Mutating a Nanobody Against a DUF3006 Protein

The target was a DUF3006 domain-containing protein from Bacillota, possibly one domain of a longer chain. Its binding site combined strands bearing acidic side chains with a helical stretch of basic and hydrophobic ones.

Target sequence: MKDKAVVDRIVDGLHAVLLVGESEEERIVPLARLPEGVREGMWLEVRFDGETLVEAEIDHEETERVKKRIAAKLEALRRRGLKGM

Starting nanobody: QVQLQESGGGLVQAGGSLRLSCAASGNINGNNIMGWYRQAPGKEREFVASIFGSTFTRYADSVKGRFTISRDNAKNTVYLQMNSLKPEDTAVYYCAVDLSPRYFGSDDPDYWGQGTQVTVSS

The two are predicted to dock like this:
């Protein structure tokens, strides 16, 4: 019923591009349809009725968990690049 | 399949600046880490900078404060602004992309550009 999504980018301050579910399907929604304070990189629980976004909530716990995972990946890339090809 | 094309390299005097660009094309969405690496003759390739989204960045210690990575996700383009260049920055600079930053897997980038030469003369 609800899916997880991440705000991939915000375009022109008017629209958000979401990556929805495990398939990371791009869905474009008006920024005004999202909760106040939504920013790039935040995770949401969303529900669509067809192509229409009907429910969206910020998932703060998932947002923080994924932020830590990405930070660890960025650091790993930084450290591994010191070893060469 | 993703193609990466670097541009902006060249010859510059020490203390000067250059701005590198890397355009990504092909089957790519915005859920990726893009970055810059460099390799000087006779040396191992080294990490320079990486970015996820618009705000999550990392830099090699040797370039902090002098280089800035940024990106325009609408154009799938990443930039490296290089200021206060030193002869030690002379290298071929490679753009790279990691397409699976949310999942555990290989720690190596998935695709690499062909590289652009940066030469800093004293």
């Amino acid at each position: 019923m609800k899916d997880k999504a991440v705000v991939d980018r915000i375009v022109d301050g008017l629209h958000a591009v979401l990556l929805v579910g495990e398939s990371e399907e791009e869905r474009i929604v008006p920024l005004a349809r999202l909760p106040e304070g939504v920013r790039e990189g935040m995770w949401l629980e969303v529900r669509f009725d067809g192509e229409t976004l009907v429910e969206a909530e910020i998932d703060h716990e998932e947002t923080e968990r994924v932020k830590k995972r990405i930070a660890a990946k960025l650091e790993a890339l930084r450290r591994r690049g010191l070893k060469g090809m | 399949q993703v193609q990466l094309q670097e541009s902006g390299g060249g010859l510059v005097q020490a203390g000067g600046s250059l701005r590198l660009s890397c355009a990504a094309s092909g089957n790519i969405n915005g859920n990726n880490i893009m970055g810059w690496y460099r390799q000087a003759p006779g040396k191992e390739r080294e990490f320079v900078a990486s970015i996820f989204g618009s705000t999550f960045t990392r830099y090699a210690d040797s370039v902090k404060g002098r280089f800035t990575i940024s990106r325009d996700n609408a154009k799938n383009t990443v930039y490296l602004q290089m200021n206060s260049l030193k002869p030690e920055d002379t290298a071929v600079y490679y753009c790279a992309v990691d397409l699976s930053p949310r999942y555990f897997g290989s720690d190596d980038p998935d695709y690499w550009g062909q590289g652009t030469q940066v030469t800093v003369s004293s």

Residues are numbered sequentially along each chain, without an antibody numbering scheme. All structures and binding effects came from prediction, so they are plausible estimates and not measurements. Each variant was made from the best design so far, called the template. Mutations were always in the binder, here within its antigen-binding loops, CDR1 to CDR3.

The first variant, S100T with R102L in CDR3, was a poorer predicted binder. Ser100 had only grazed target Lys73, but Arg102 had rested against target Trp43, formed a salt bridge with Glu24 and made a backbone hydrogen bond to Arg69. The variant could not be placed reliably. Leucine cannot form a salt bridge, which may have contributed.

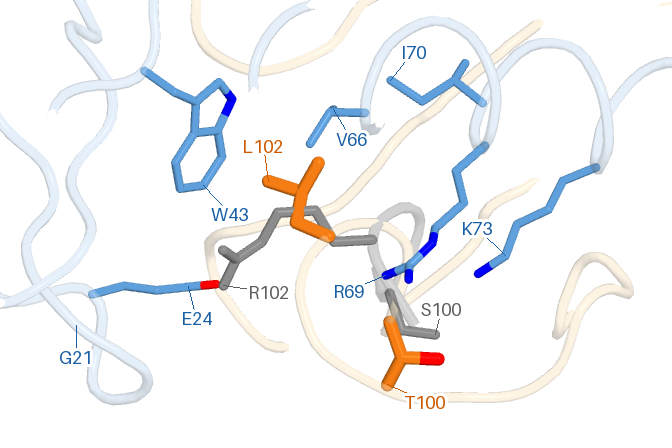
S100T and R102L near target Glu24, Trp43 and Arg69, with old side chains gray, new ones orange and target residues blue. Here and below, any dashes link polar atoms that lie close in one sampled model; the text goes by what most predictions agree on, which may be fewer bonds.

Pairing S54T in CDR2 with R102G lowered predicted affinity. Ser54 had hydrogen-bonded to target Glu40. Threonine kept a hydroxyl, whereas glycine removed the whole arginine side chain, but no dependable structure emerged to show which mattered.

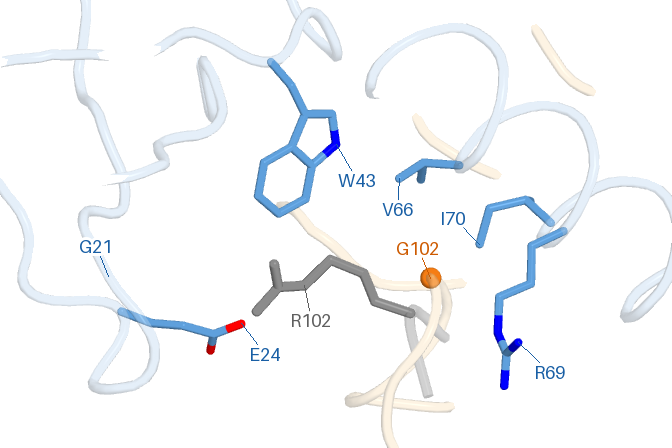
R102G near target Glu24, Trp43 and Arg69.

With S50A and Y59L in CDR2, predicted binding was essentially unchanged. Before and after, position 50 only brushed target Leu74 and position 59 target Arg78, which may explain the tolerance. Binder Pro109 lost its packing against target Leu77. The starting design remained the template.

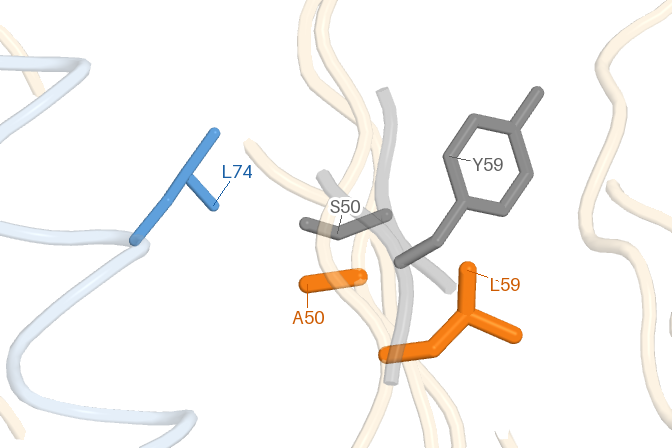
S50A and Y59L with target Leu74.

The CDR3 pair D98Y and Y103S was predicted to be deleterious. Asp98 had formed a salt bridge with target Lys73, while Tyr103 had lightly touched target Glu22 and Lys73. The variant moved aromatic bulk within the loop and removed a charge, but its own contacts were uncertain.

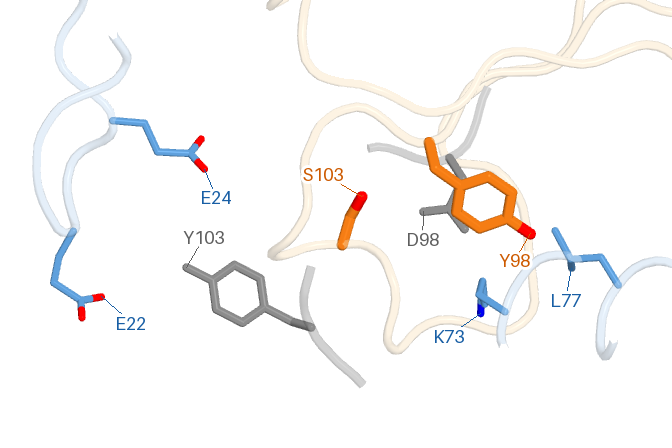
D98Y and Y103S near target Glu22, Lys73 and Leu77.

In CDR1, N29T with I33L reduced predicted binding. Asn29 had lain against target Leu19, and Ile33 against the target's helical Lys73, Leu74 and Leu77. Both mutations changed side-chain branching and might have spoiled the fit, although the new complex was too uncertain to confirm this.

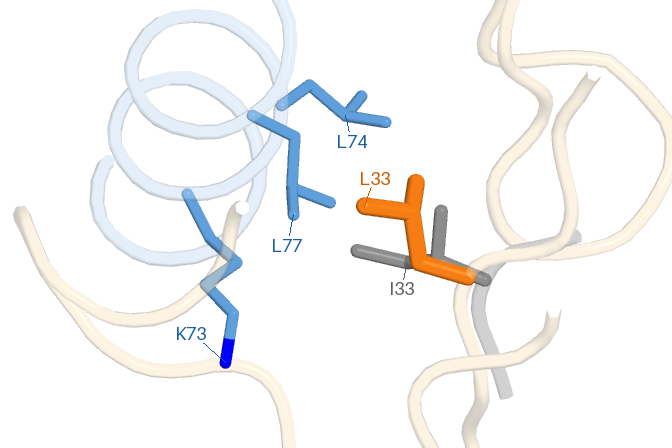
I33L, overlaid on the template's pose, near target Lys73, Leu74 and Leu77.

G30R in CDR1 and S106L in CDR3 were together predicted to destabilize the complex. Gly30 and Ser106 had used their backbones to hydrogen-bond to target Asp8 and Lys73, respectively. The variant found no convincing placement. Larger side chains may have hindered the close approach that such bonds require.

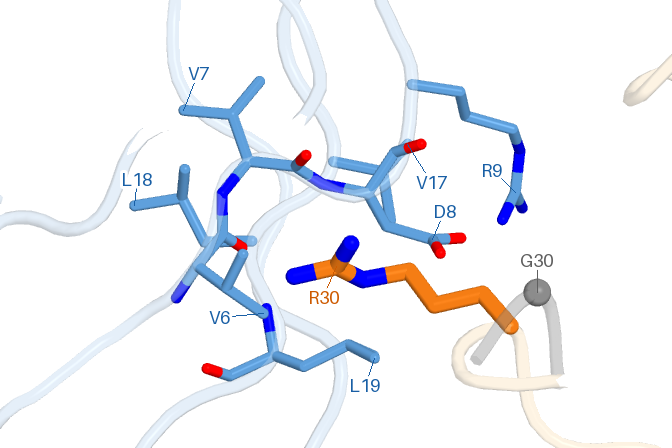
G30R, overlaid on the template's pose, near target Asp8, Arg9 and Leu19.

T57I in CDR2 with F104Y in CDR3 improved predicted binding. Neither old residue had made a consistent target contact. Ile57 now just reached target Leu74, and Tyr104 still had no stable partner. Elsewhere, binder Phe56 gained packing against target Leu74, while binder Arg102 gained packing against target Val6 and a salt bridge with Asp8. The benefit may therefore have been indirect, through the positioning of neighbors. This variant became the template.

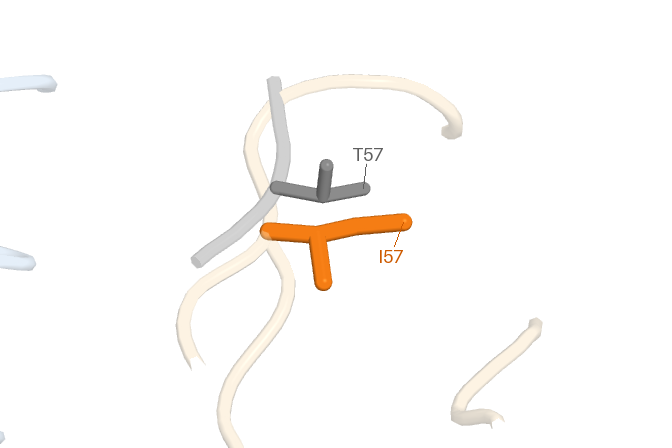
T57I, with no target residue close enough to be drawn.

Predicted affinity was much lower with S50V in CDR2 and D107W in CDR3. Ser50 had skimmed target Leu74, and Asp107 had leaned against target Arg80. No reliable complex was obtained. Placing a bulky indole where an acid had faced a basic helix was one plausible cost.

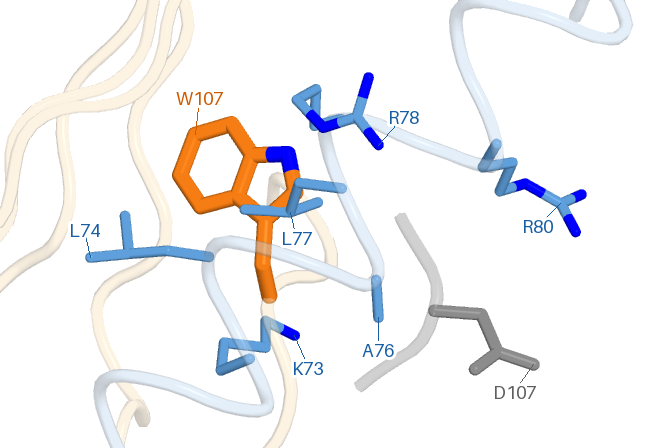
D107W, overlaid on the template's pose, near target Lys73, Ala76 and Arg80.

The CDR3 variant with P101G and S106A was a far poorer predicted binder. Pro101 had sat against target Ile70, and the Ser106 backbone had bonded to target Lys73. The new pose was unresolved. Exchanging proline for glycine removes nonpolar surface and may also have loosened the loop.

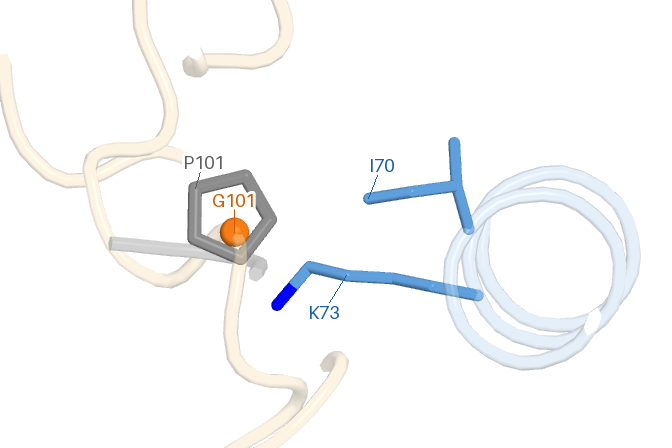
P101G near target Ile70 and Lys73.

With D98L and S100H in CDR3, predicted affinity was much higher. Position 98 traded its salt bridge with target Lys73 for packing against Leu77. His100 hydrogen-bonded to target Glu24, which serine had scarcely reached. Binder Ser54 added a backbone hydrogen bond to target Glu40, and framework Lys75 gained a salt bridge with target Asp8 and a hydrogen bond to its backbone, although binder Ile33 and Asp107 lost some packing. A nonpolar residue facing leucine and a longer polar one facing glutamate seemed well matched, but their contributions were not separated. Both mutations entered the template.

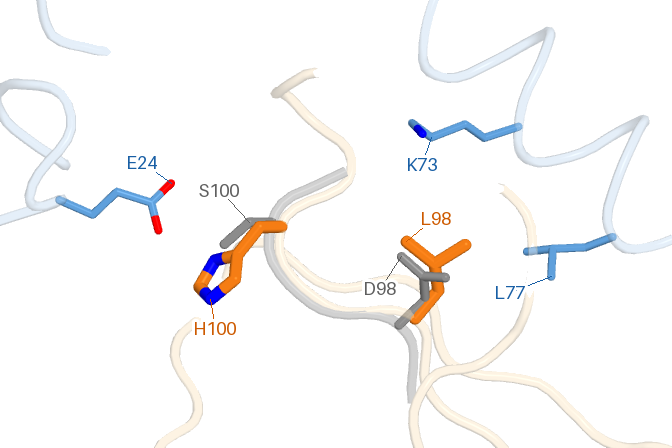
D98L and S100H near target Glu24, Lys73 and Leu77.

Y103F with D108N, also in CDR3, was predicted to be strongly deleterious. Phe103 kept the ring contacts with target Glu22, Glu24 and Trp43 but lacked the hydroxyl that had bonded to the Gly21 backbone. Asn108 made a hydrogen bond to target Arg80 in place of a salt bridge. Binder Ser54 and Lys75 also lost their new hydrogen bonds. Preserving shape without the polar chemistry was apparently insufficient.

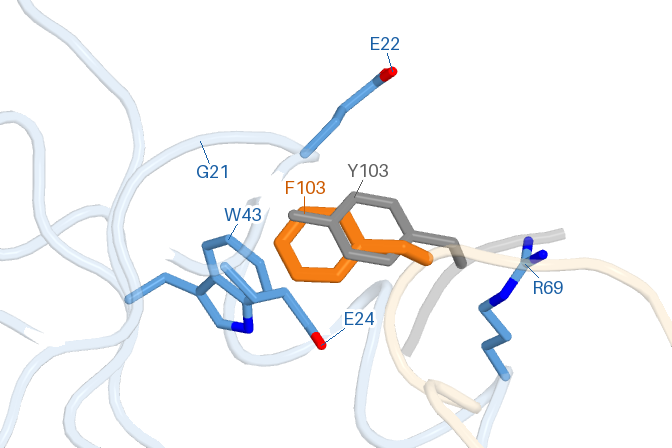
Y103F near target Gly21, Glu22, Glu24 and Trp43.

Combining S54N in CDR2 with L98F in CDR3 greatly reduced predicted binding. Phe98 still met target Leu77, but Asn54 lost the hydrogen bonds that serine had made to target Glu40. Binder Lys75 also let go of target Asp8 and Glu40. Added packing by binder Asn29, Ile33 and Phe56 evidently did not compensate.

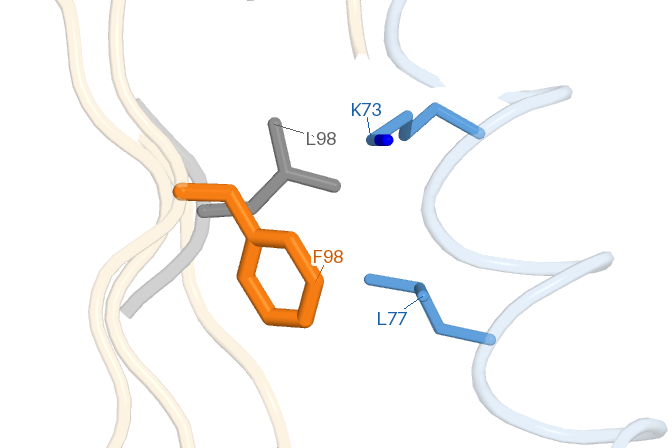
L98F near target Lys73 and Leu77.

At the same positions, S54L with L98I gave a much poorer predicted binder. Ile98 retained contact with target Leu77, while Leu54 had no lasting partner and binder Lys75 lost its salt bridge with target Glu40. Both variants suggested that a small hydroxyl suited position 54, though neither changed it alone.

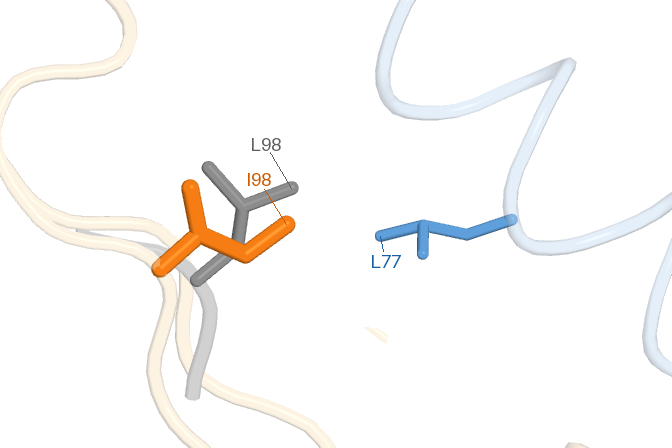
L98I beside target Leu77.

N29Y in CDR1 with the CDR3 reversion Y104F was predicted to destabilize the complex markedly. Asn29 had hydrogen-bonded to target Glu24, whereas Tyr29 lay against target Arg9. Tyr104 had by now settled against target Arg69, which Phe104 hardly touched. Binder Lys75 also lost its bonds to target Asp8, so disturbed contacts with the acidic strands offered a possible explanation.

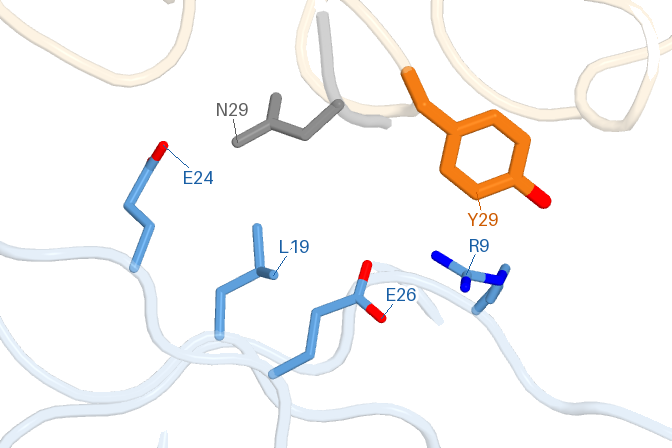
N29Y near target Arg9, Leu19 and Glu24.

Predicted binding fell sharply with N31D in CDR1 and P109L in CDR3. Asn31 had hydrogen-bonded to target Glu24, and Pro109 had rested on target Leu77. With no trustworthy pose, repulsion between Asp31 and that glutamate, or loss of proline's rigidity, remained conjectures.

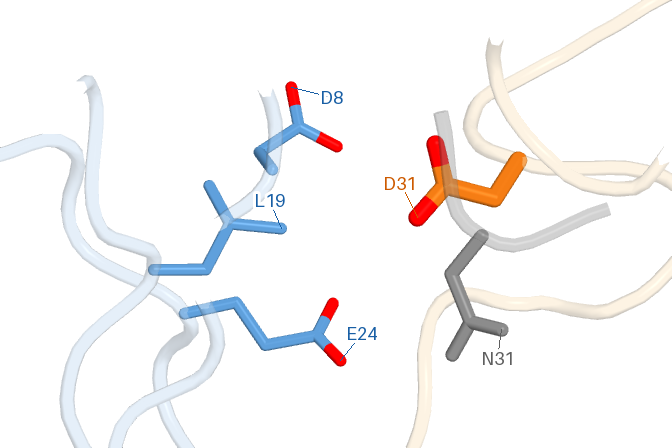
N31D near target Asp8, Leu19 and Glu24.

L98G with G105N in CDR3 gave far lower predicted affinity. Leu98 had covered target Leu77, and the Gly105 backbone had bonded to target Lys73. The variant's placement was uncertain. Glycine at 98 offered no side chain for packing, and asparagine at 105 might have strained the loop.

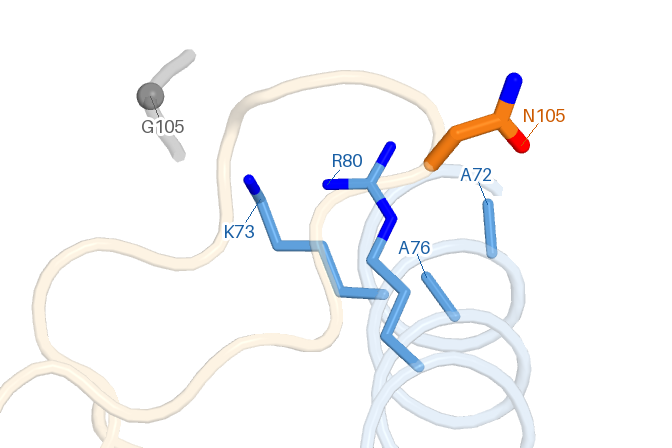
G105N, overlaid on the template's pose, near target Lys73, Ala76 and Arg80.

The combination of G30N in CDR1 and R102K in CDR3 was predicted to be highly deleterious. Asn30 made hydrogen bonds to target Asp8, which glycine had only grazed. However, Arg102 had engaged target Val6, Asp8, Trp43, Val66 and Arg69, whereas Lys102 merely brushed Arg69. Binder Lys75 lost its bonds to target Asp8 as well. Positive charge alone seemed unable to replace arginine's broad, flat guanidinium group.

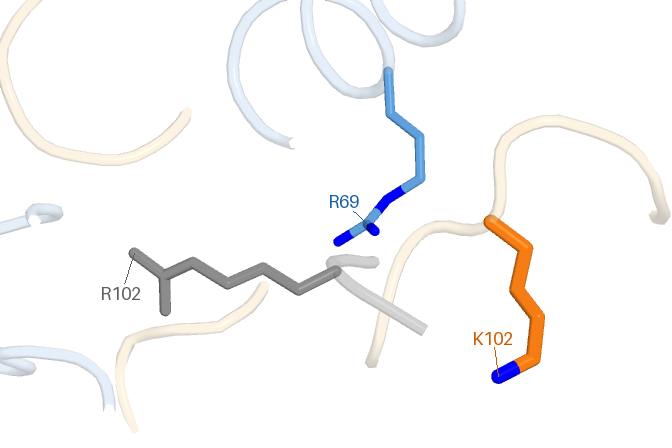
R102K near target Arg69, with the old binder overlaid on the new pose.

Y104F with S106P in CDR3 was predicted to be roughly neutral. Phe104 again had little contact with target Arg69, while Pro106 kept the backbone hydrogen bond to target Lys73, presumably through its carbonyl. This tolerance hinted that N29Y had been the costlier partner of Y104F earlier. The template was retained.

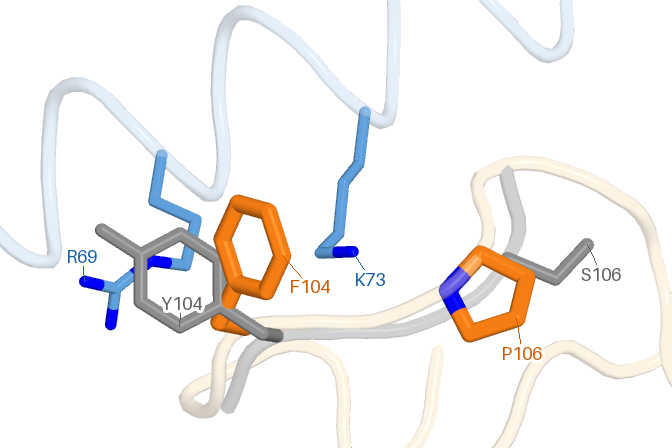
Y104F and S106P near target Arg69 and Lys73.

With N31K in CDR1 and R102P in CDR3, predicted binding was greatly reduced. Asn31 had bonded to target Glu24, and Arg102 had spanned the target's strands and helix. No credible pose emerged. Proline lacks both arginine's charged side chain and a backbone NH, so it probably could not fill that role.

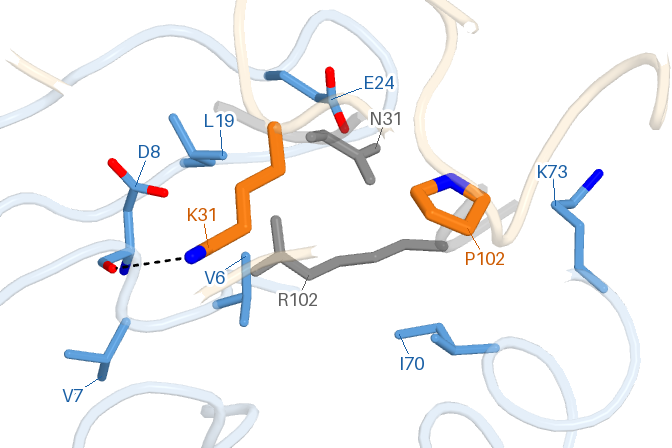
N31K and R102P near target Val6, Asp8 and Glu24.

The best design carried T57I, D98L, S100H and F104Y. It was a far better predicted binder than the starting nanobody, with a confidently modelled interface.

Final sequence: QVQLQESGGGLVQAGGSLRLSCAASGNINGNNIMGWYRQAPGKEREFVASIFGSTFIRYADSVKGRFTISRDNAKNTVYLQMNSLKPEDTAVYYCAVLLHPRYYGSDDPDYWGQGTQVTVSS

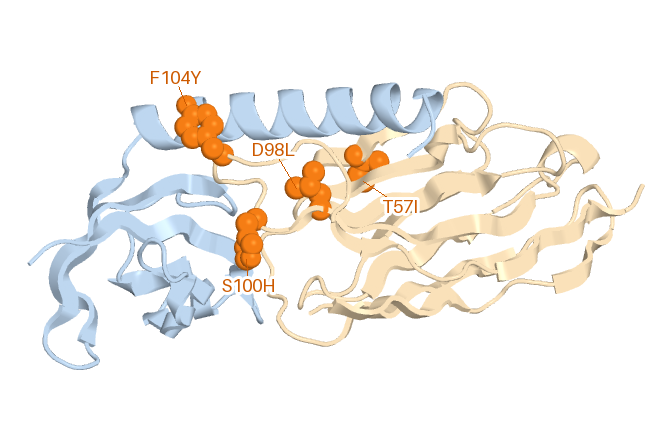
The final complex, with the target pale blue, the binder pale orange and the side chains of T57I, D98L, S100H and F104Y as orange spheres.

Along the target helix, the predictions favored nonpolar binder side chains: Phe52 and Pro101 against target Ile70, and Ile33, Phe56, Leu98 and Pro109 over the target's Leu74 and Leu77 patch. Acidic binder residues at 107 and 108 complemented target Lys73 and Arg80.

Toward the target's acidic residues, they favored hydrogen-bond donors and positive charges: binder Asn29, Asn31 and His100 for target Glu24, Ser54 for target Glu40, and Lys75 and Arg102 for target Asp8. Binder Tyr103 supplied both a ring for packing and a hydroxyl for the target backbone.

Because mutations came in pairs, rules for single positions remained inferences. Still, the predictions argued against replacing binder Arg102, enlarging Gly30 or Ser54, putting a charge at 31, or introducing glycine at 98 or 101. They favored keeping these polar contacts intact while matching the hydrophobic face of the helix.